Engineer: How does a binder grip an exposed strand edge, with charged side chains along it and a largely hydrophobic sheet beside it? That is the problem this cupin domain-containing protein from Parabacteroides poses for an 83-residue minibinder.

Target sequence: MKEKQGLSKVEIKRVVIPQSGKAEYHLHPCSVVGHVVSGTLSFHVEGEKAQLLTGGEVFYEPKNKPILHFDNASDSEFLVFIAYYLIEECEDLIVLLPEK

Starting binder: QFELYLSLNSDEDIAPADLALILAEVSAQVRALDEDERSGVGEITVESLDGEYVYRATLYFYRDDDDPNVWYVRLDIYREELQ

Predicted complex (target, then binder):
């Protein structure tokens, strides 16, 4: 059985990005959904519109889509968000991409 | 940080953004248990992100016998159009 009897696994992470912090260029082999707890997220999925998200707002990182940036847009506040990794047959949760 | 093994029973597909809102509520209810509690039952009411639907569900969850960071969650969910 690749899954436990019809159950899907969700891994939940609370992440903090310090002022002006930037995530590395990446993608996720399994989709991620999440929301901002506090602060301001600058977020851009390749092929979609860039977004600026604040507390309570939702983000979606589709599997295998490059995330062009996932940054704390504030130079004065921490960014706190919760990520829900929707686990399927992926071996890694995140893959760092080479810079252009 | 913890893991859920989720059984989600729904007649309708749930858009990823709506799933984020639902999972946030699931996580909140699981985290609200006292440390010595091993299971719970809850109710969820979550408006869809676009405001067209409301999701209603019964939530059943229990902690794994061996790993305190792992929970099993059953979610019986349906949606209704908002008027």
């Amino acid at each position: 059985m690749k899954e436990k009897q019809g159950l899907s696994k969700v891994e939940i992470k609370r992440v903090v990005i310090p002022q002006s912090g930037k995530a590395e260029y990446h993608l996720h082999p399994c989709s991620v959904v999440g929301h901002v707890v506090s602060g301001t997220l600058s977020f851009h999925v390749e092929g979609e519109k860039a977004q600026l998200l604040t507390g309570g707002e939702v983000f979606y990182e589709p599997k295998n889509k490059p995330i062009l940036h996932f940054d704390n847009a504030s130079d004065s506040e921490f960014l706190v968000f919760i990520a829900y990794y929707l686990i399927e047959e992926c071996e890694d949760l995140i893959v760092l991409l080479p810079e252009k | 940080q913890f893991e859920l093994y989720l059984s989600l029973n729904s007649d309708e597909d749930i858009a990823p953004a709506d799933l984020a809102l639902i999972l946030a509520e699931v996580s909140a209810q699981v985290r609200a248990l006292d440390e010595d509690e091993r299971s719970g039952v809850g109710e969820i009411t979550v408006e869809s992100l676009d405001g067209e639907y409301v999701y209603r569900a019964t939530l059943y969850f229990y902690r794994d016998d061996d790993d305190p960071n792992v929970w099993y969650v059953r979610l019986d969910i349906y949606r209704e159009e908002l008027q």

Analyst: Structures and binding effects alike are computed here, not measured. The binder's first strand pairs with the target's, forming backbone hydrogen bonds to target Ser8, Val10 and Ile12, while its first helix lies across the sheet.

Engineer: Does the E3K variant bind less or more avidly than the start?

Analyst: Less avidly, by prediction. Binder Glu3, on the first strand, forms a salt bridge with target Lys9. Lysine puts a like charge there instead, which probably explains the loss.

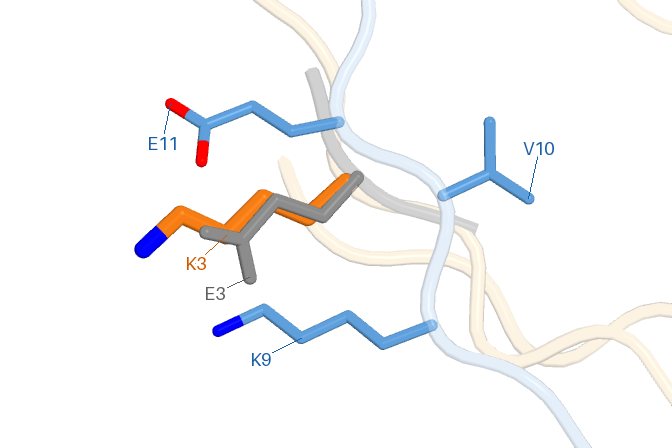
E3K beside target Lys9 and Glu11, with the old side chain gray, the new one orange and target residues blue. Dashes in these pictures mark polar contacts in a single prediction; some don't hold up in repeat predictions, and the text doesn't count them.

Engineer: Does L4A/L6F improve binding?

Analyst: Predicted binding is neither better nor worse. Both strand positions keep their backbone hydrogen bonds. Binder Ala4 loses the packing against target Ile12 while binder Phe6 reaches target Val10, so the changes may offset each other.

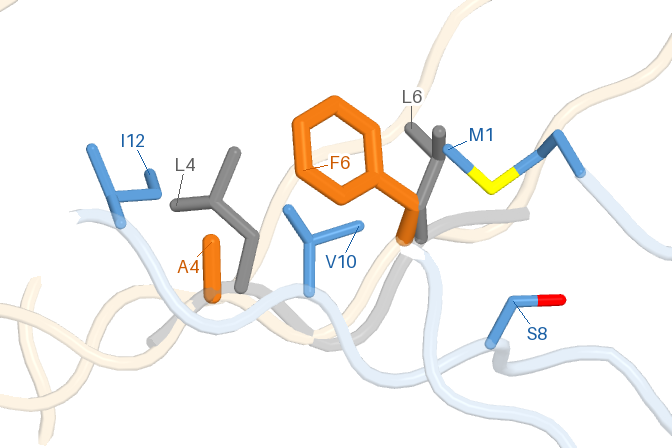
L4A/L6F with target Ser8, Val10 and Ile12.

Engineer: Say what A17T/A20M does to the interaction.

Analyst: Nothing notable; the modelled interaction holds. In the binder's helix, Thr17 meets target Val58 and Tyr60, and Met20 extends to target His35 and Tyr84. However, the binder shifts and its Leu19 and Leu21 lose contact. The start remains the running best.

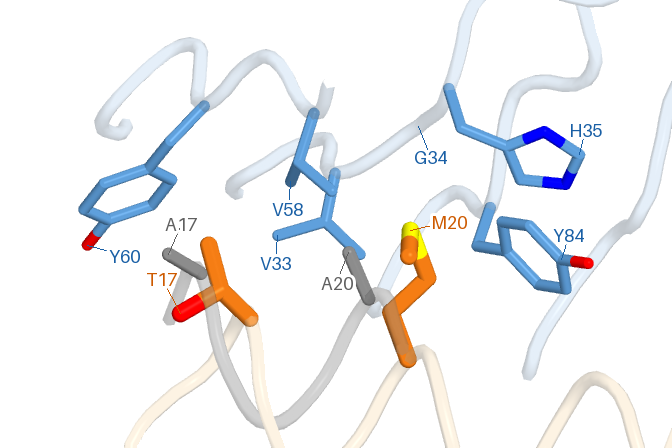
A17T/A20M with target His35, Val58, Tyr60 and Tyr84.

Engineer: Is F2M worth pursuing?

Analyst: Yes, it is predicted to bind better and becomes the running best. Binder Met2, like the phenylalanine, lies against target Ile12 and pairs with its backbone, so the contacts leave the gain unexplained.

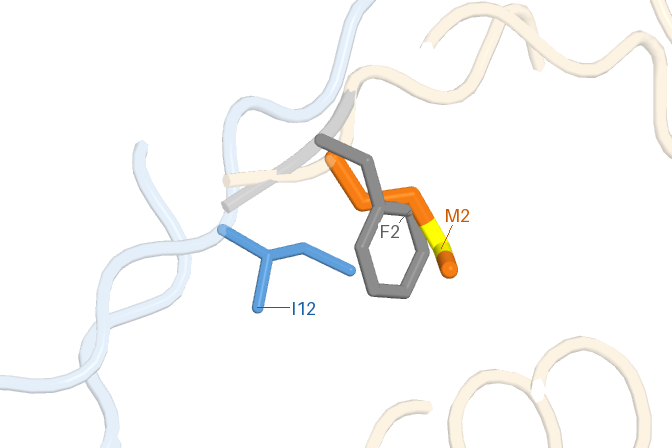
F2M beside target Ile12.

Engineer: How would you describe the impact of D11E/S27Y?

Analyst: Positive, the predictions suggest, and both changes carry forward. Binder Ser27, in the helix, only grazes target Ile12, whereas tyrosine covers target Ile12 and Ile82. Binder loop position 11 makes no lasting contact either way. Burying hydrophobic surface is a plausible cause, but neither change is tested alone.

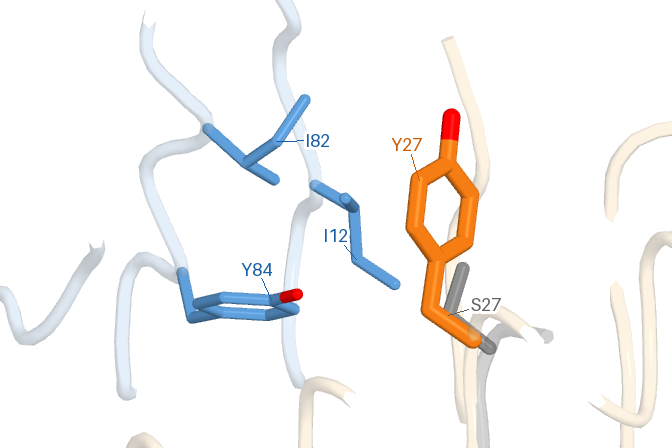
S27Y with target Ile12, Ile82 and Tyr84.

Engineer: Does Y72F bind less or more avidly than the running best?

Analyst: About equally avidly, as modelled. Neither ring at this position in the binder's fourth strand consistently reaches the target, and tyrosine stays.

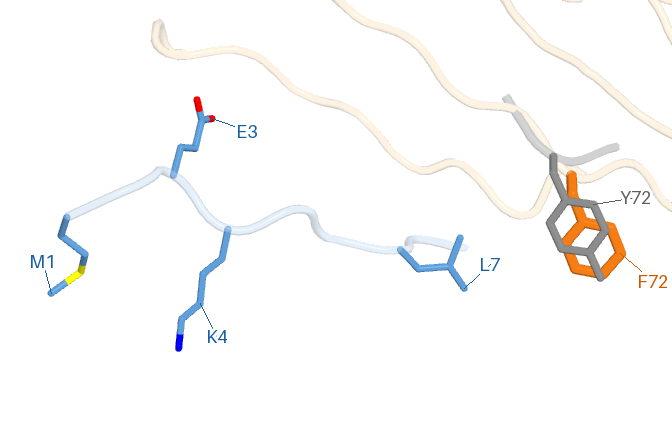
Y72F with target Lys4 and Leu7.

Engineer: Is E3D an improvement?

Analyst: No, computed binding is about level. The shorter binder Asp3 keeps the salt bridge to target Lys9. Taken with E3K, this suggests that charge matters more than length.

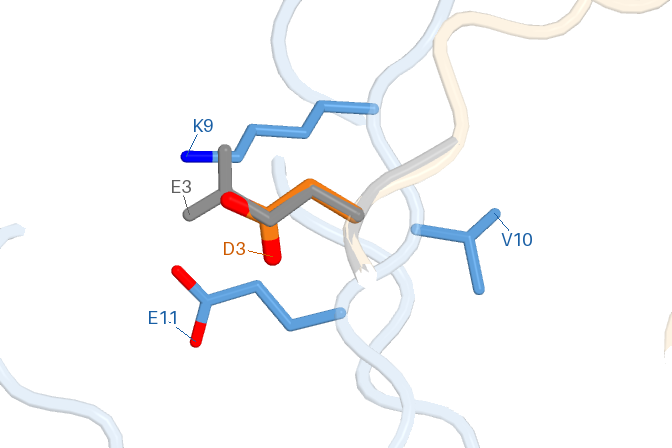
E3D beside target Lys9 and Glu11.

Engineer: What does A20L do to the interaction?

Analyst: It greatly loosens the predicted interaction. Binder Ala20 sits against target Val33 and Val58. Leucine touches more residues, but binder Leu21, Ala24 and Leu49 lose their contacts. Its branched bulk may wedge the helix away, whereas flexible methionine was accommodated alongside A17T.

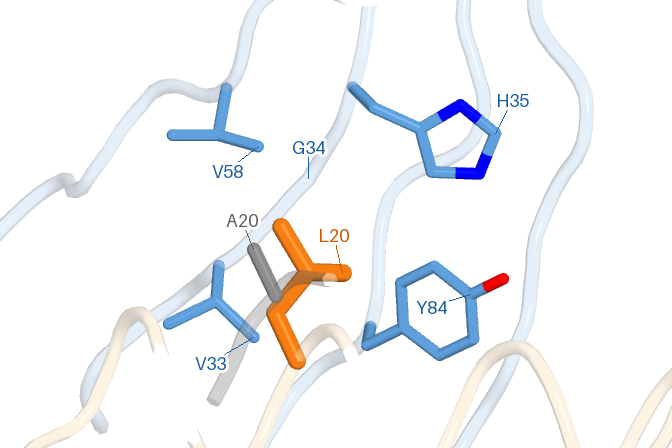
A20L with target Val33, His35, Val58 and Tyr84.

Engineer: Is L23I worth pursuing for binding?

Analyst: No, it is expected to bind worse. This helix position keeps target Tyr84 and gains target Val10, but binder Ala24 leaves target His35 and binder Met2 loses its packing with target Ile12. Branching near the backbone may disturb how the helix sits.

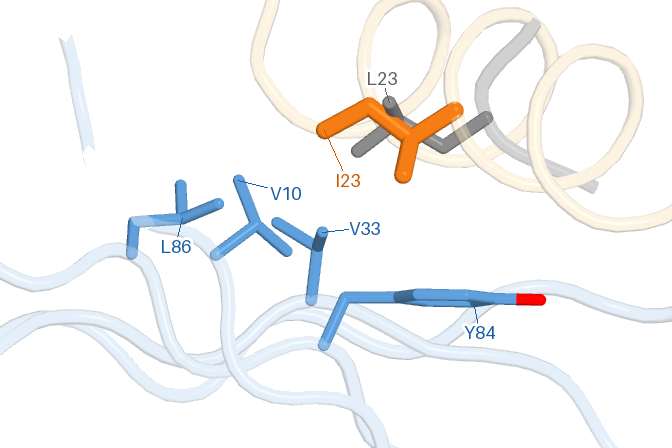
L23I with target Val10 and Tyr84.

Engineer: What is the impact of A24Y?

Analyst: Negative, according to the prediction. Both side chains at this helix position touch target His35. Tyrosine may be too bulky, though the contacts give no clear cause.

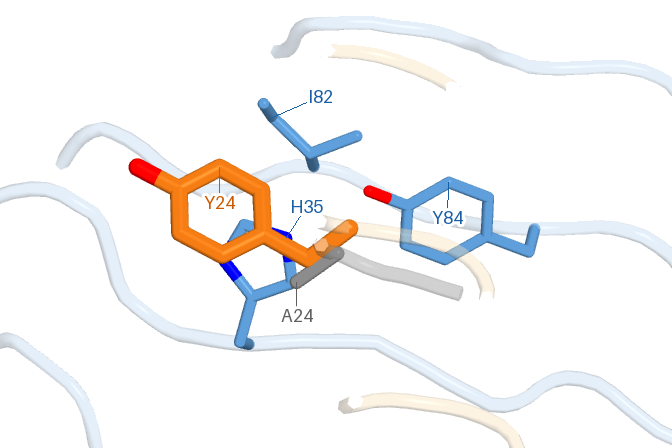
A24Y with target His35, Ile82 and Tyr84.

Engineer: Does S7W/A20W bind less or more avidly?

Analyst: Far less avidly, by prediction, and the binder cannot be placed reliably. Beforehand, its strand residue Ser7 only brushes target Leu7, while its Ala20 faces the sheet closely. Crowding at position 20 would fit A20L, but either tryptophan could contribute.

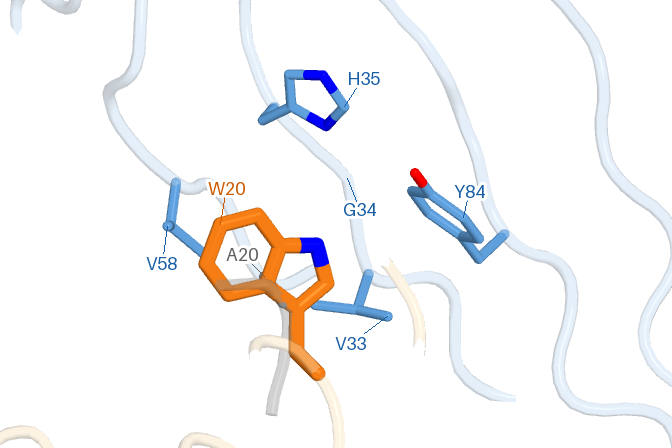
A20W with target Val33, His35 and Val58.

Engineer: Does Q1D represent an improvement?

Analyst: No, predicted binding hardly moves. At the binder's tip, Asp1 turns a glancing contact with target Lys13 into a salt bridge, perhaps too exposed to water to add much. Glutamine stays.

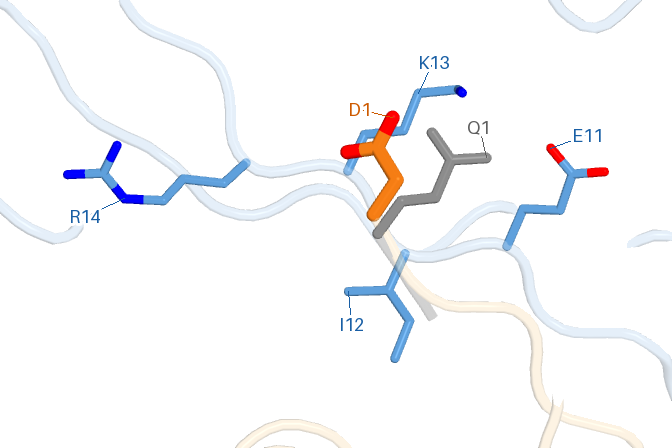
Q1D with target Glu11, Lys13 and Arg14.

Engineer: Say what L23P does to the interaction.

Analyst: It sharply loosens the modelled interaction. Binder Leu23 rests against target Tyr84, but with proline no dependable bound arrangement emerges. Lacking a backbone amide hydrogen, proline probably disrupts the helix.

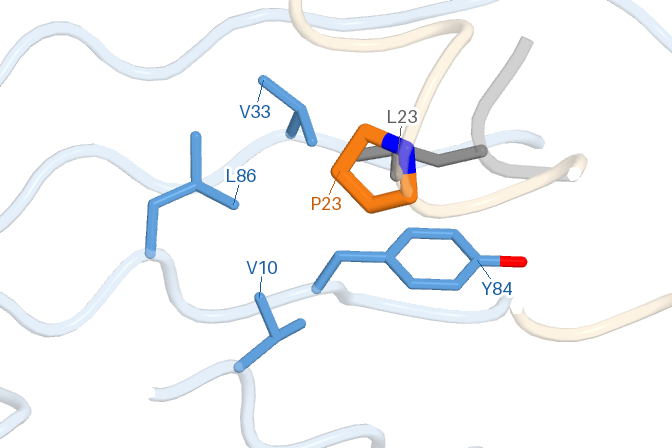
L23P with target Val10, Tyr84 and Leu86.

Engineer: Is L49F worth pursuing?

Analyst: Not for binding, which is computed to be about the same. Either residue in this binder loop leans on target Val58, so the ring finds no new partner.

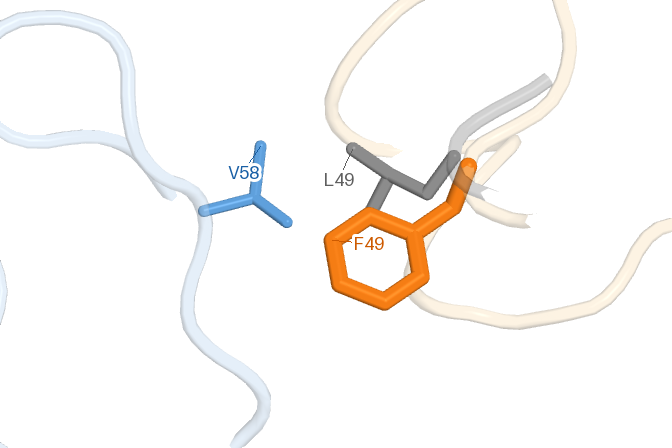
L49F beside target Val58.

Engineer: How would you describe the impact of A17L?

Analyst: Positive, as predicted, and it joins the running best. Binder Ala17, early in the helix, scarcely reaches target Val58, while leucine spreads over target Val58, Phe59 and Tyr60. Binder Tyr27 also gains target Tyr84. Greater hydrophobic burial is the likely reason.

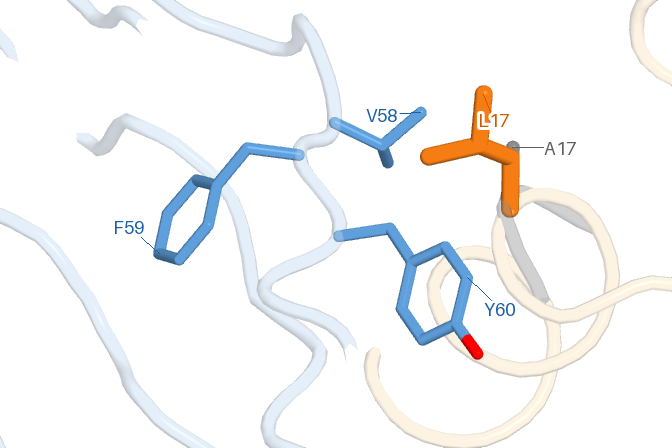
A17L with target Val58, Phe59 and Tyr60.

Engineer: Does L19I/L23I bind less or more avidly than the running best?

Analyst: Less avidly, in the prediction. Within the binder's helix, position 19 loses its faint touch on target Leu86, Ile23 adds target Val10, and Ala24 again trades target His35 for target Tyr84. This echoes L23I alone, leaving the role of L19I uncertain.

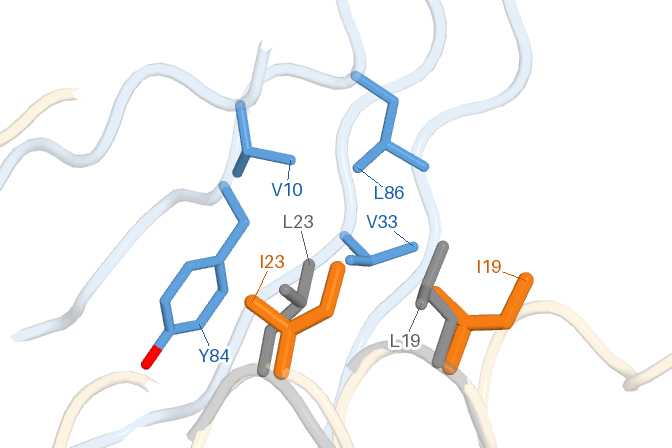
L19I/L23I with target Val10, Tyr84 and Leu86.

Engineer: Does L49I improve binding?

Analyst: No, expected binding is much the same. Isoleucine keeps the binder loop against target Val58, suggesting that this contact tolerates several hydrophobic shapes.

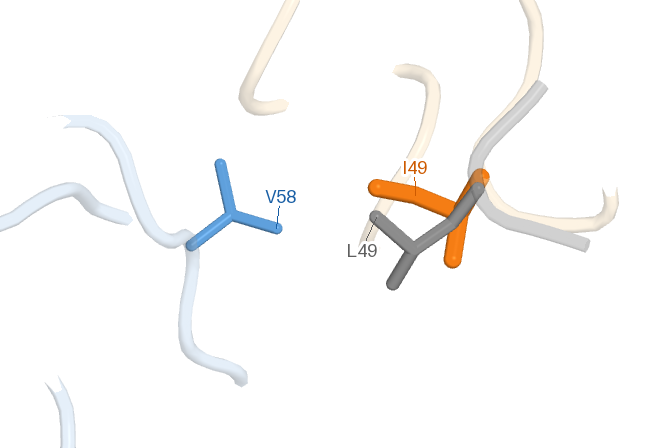
L49I beside target Val58.

Engineer: What does L6H do to the interaction?

Analyst: It is predicted to loosen it severely. Binder Leu6 pairs with the backbone of target Ser8 and touches target Val10, whereas histidine bonds to target Gly6. The strand pairing slips by two residues, and binder Glu3 loses its salt bridge. Since phenylalanine was tolerated alongside L4A, polarity seems a likelier cause than size.

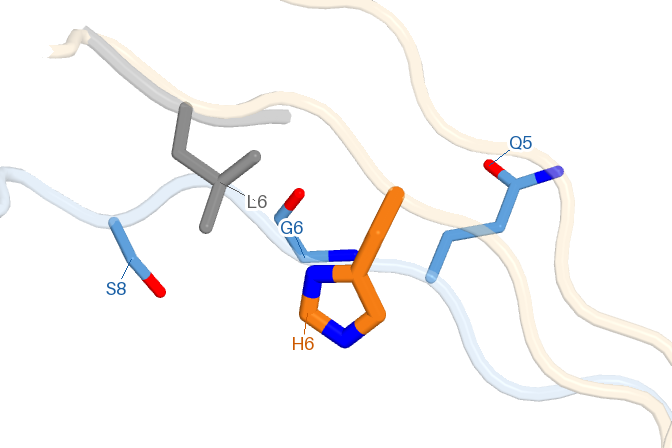
L6H with target Gln5, Gly6 and Ser8, the old binder overlaid on the new pose.

Engineer: Which design is best overall?

Analyst: The one carrying F2M/D11E/A17L/S27Y, which is predicted to bind far better than the start, with a confidently modelled interface.

Final binder: QMELYLSLNSEEDIAPLDLALILAEVYAQVRALDEDERSGVGEITVESLDGEYVYRATLYFYRDDDDPNVWYVRLDIYREELQ

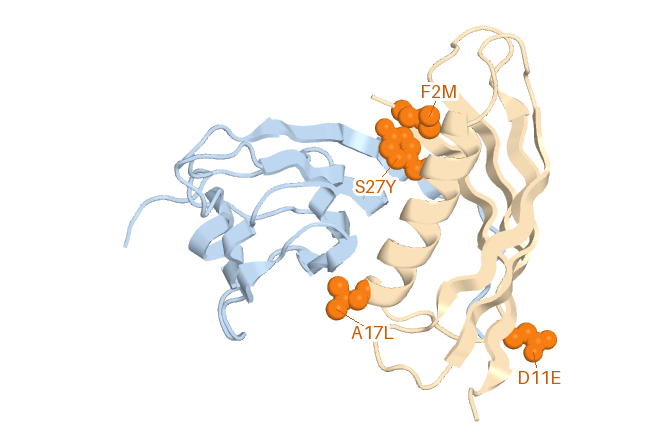
The final complex, with the target pale blue, the binder pale orange and side chains that differ from the start as orange spheres.

Engineer: What does this target want from a binder?

Analyst: The predictions favor a strand whose positions 2, 4 and 6 pair with target Ile12, Val10 and Ser8. Along that binder strand, they prefer methionine to phenylalanine at 2, an acid at 3 facing target Lys9, and a hydrophobic residue at 6.

On the binder's helix, they favor Leu17 over target Val58, Phe59 and Tyr60, Leu23 against target Tyr84, and small alanines at 20 and 24. Binder Tyr27 covers target Ile12, Ile82 and Tyr84, although its benefit is seen only together with D11E. Binder positions 1, 49 and 72 tolerate the changes tried.

They disfavor lysine at binder position 3, histidine at 6, leucine and possibly tryptophan at 20, isoleucine or proline at 23, and tyrosine at 24. Added bulk appears most useful where it reaches uncovered hydrophobic surface without unseating the helix or strand.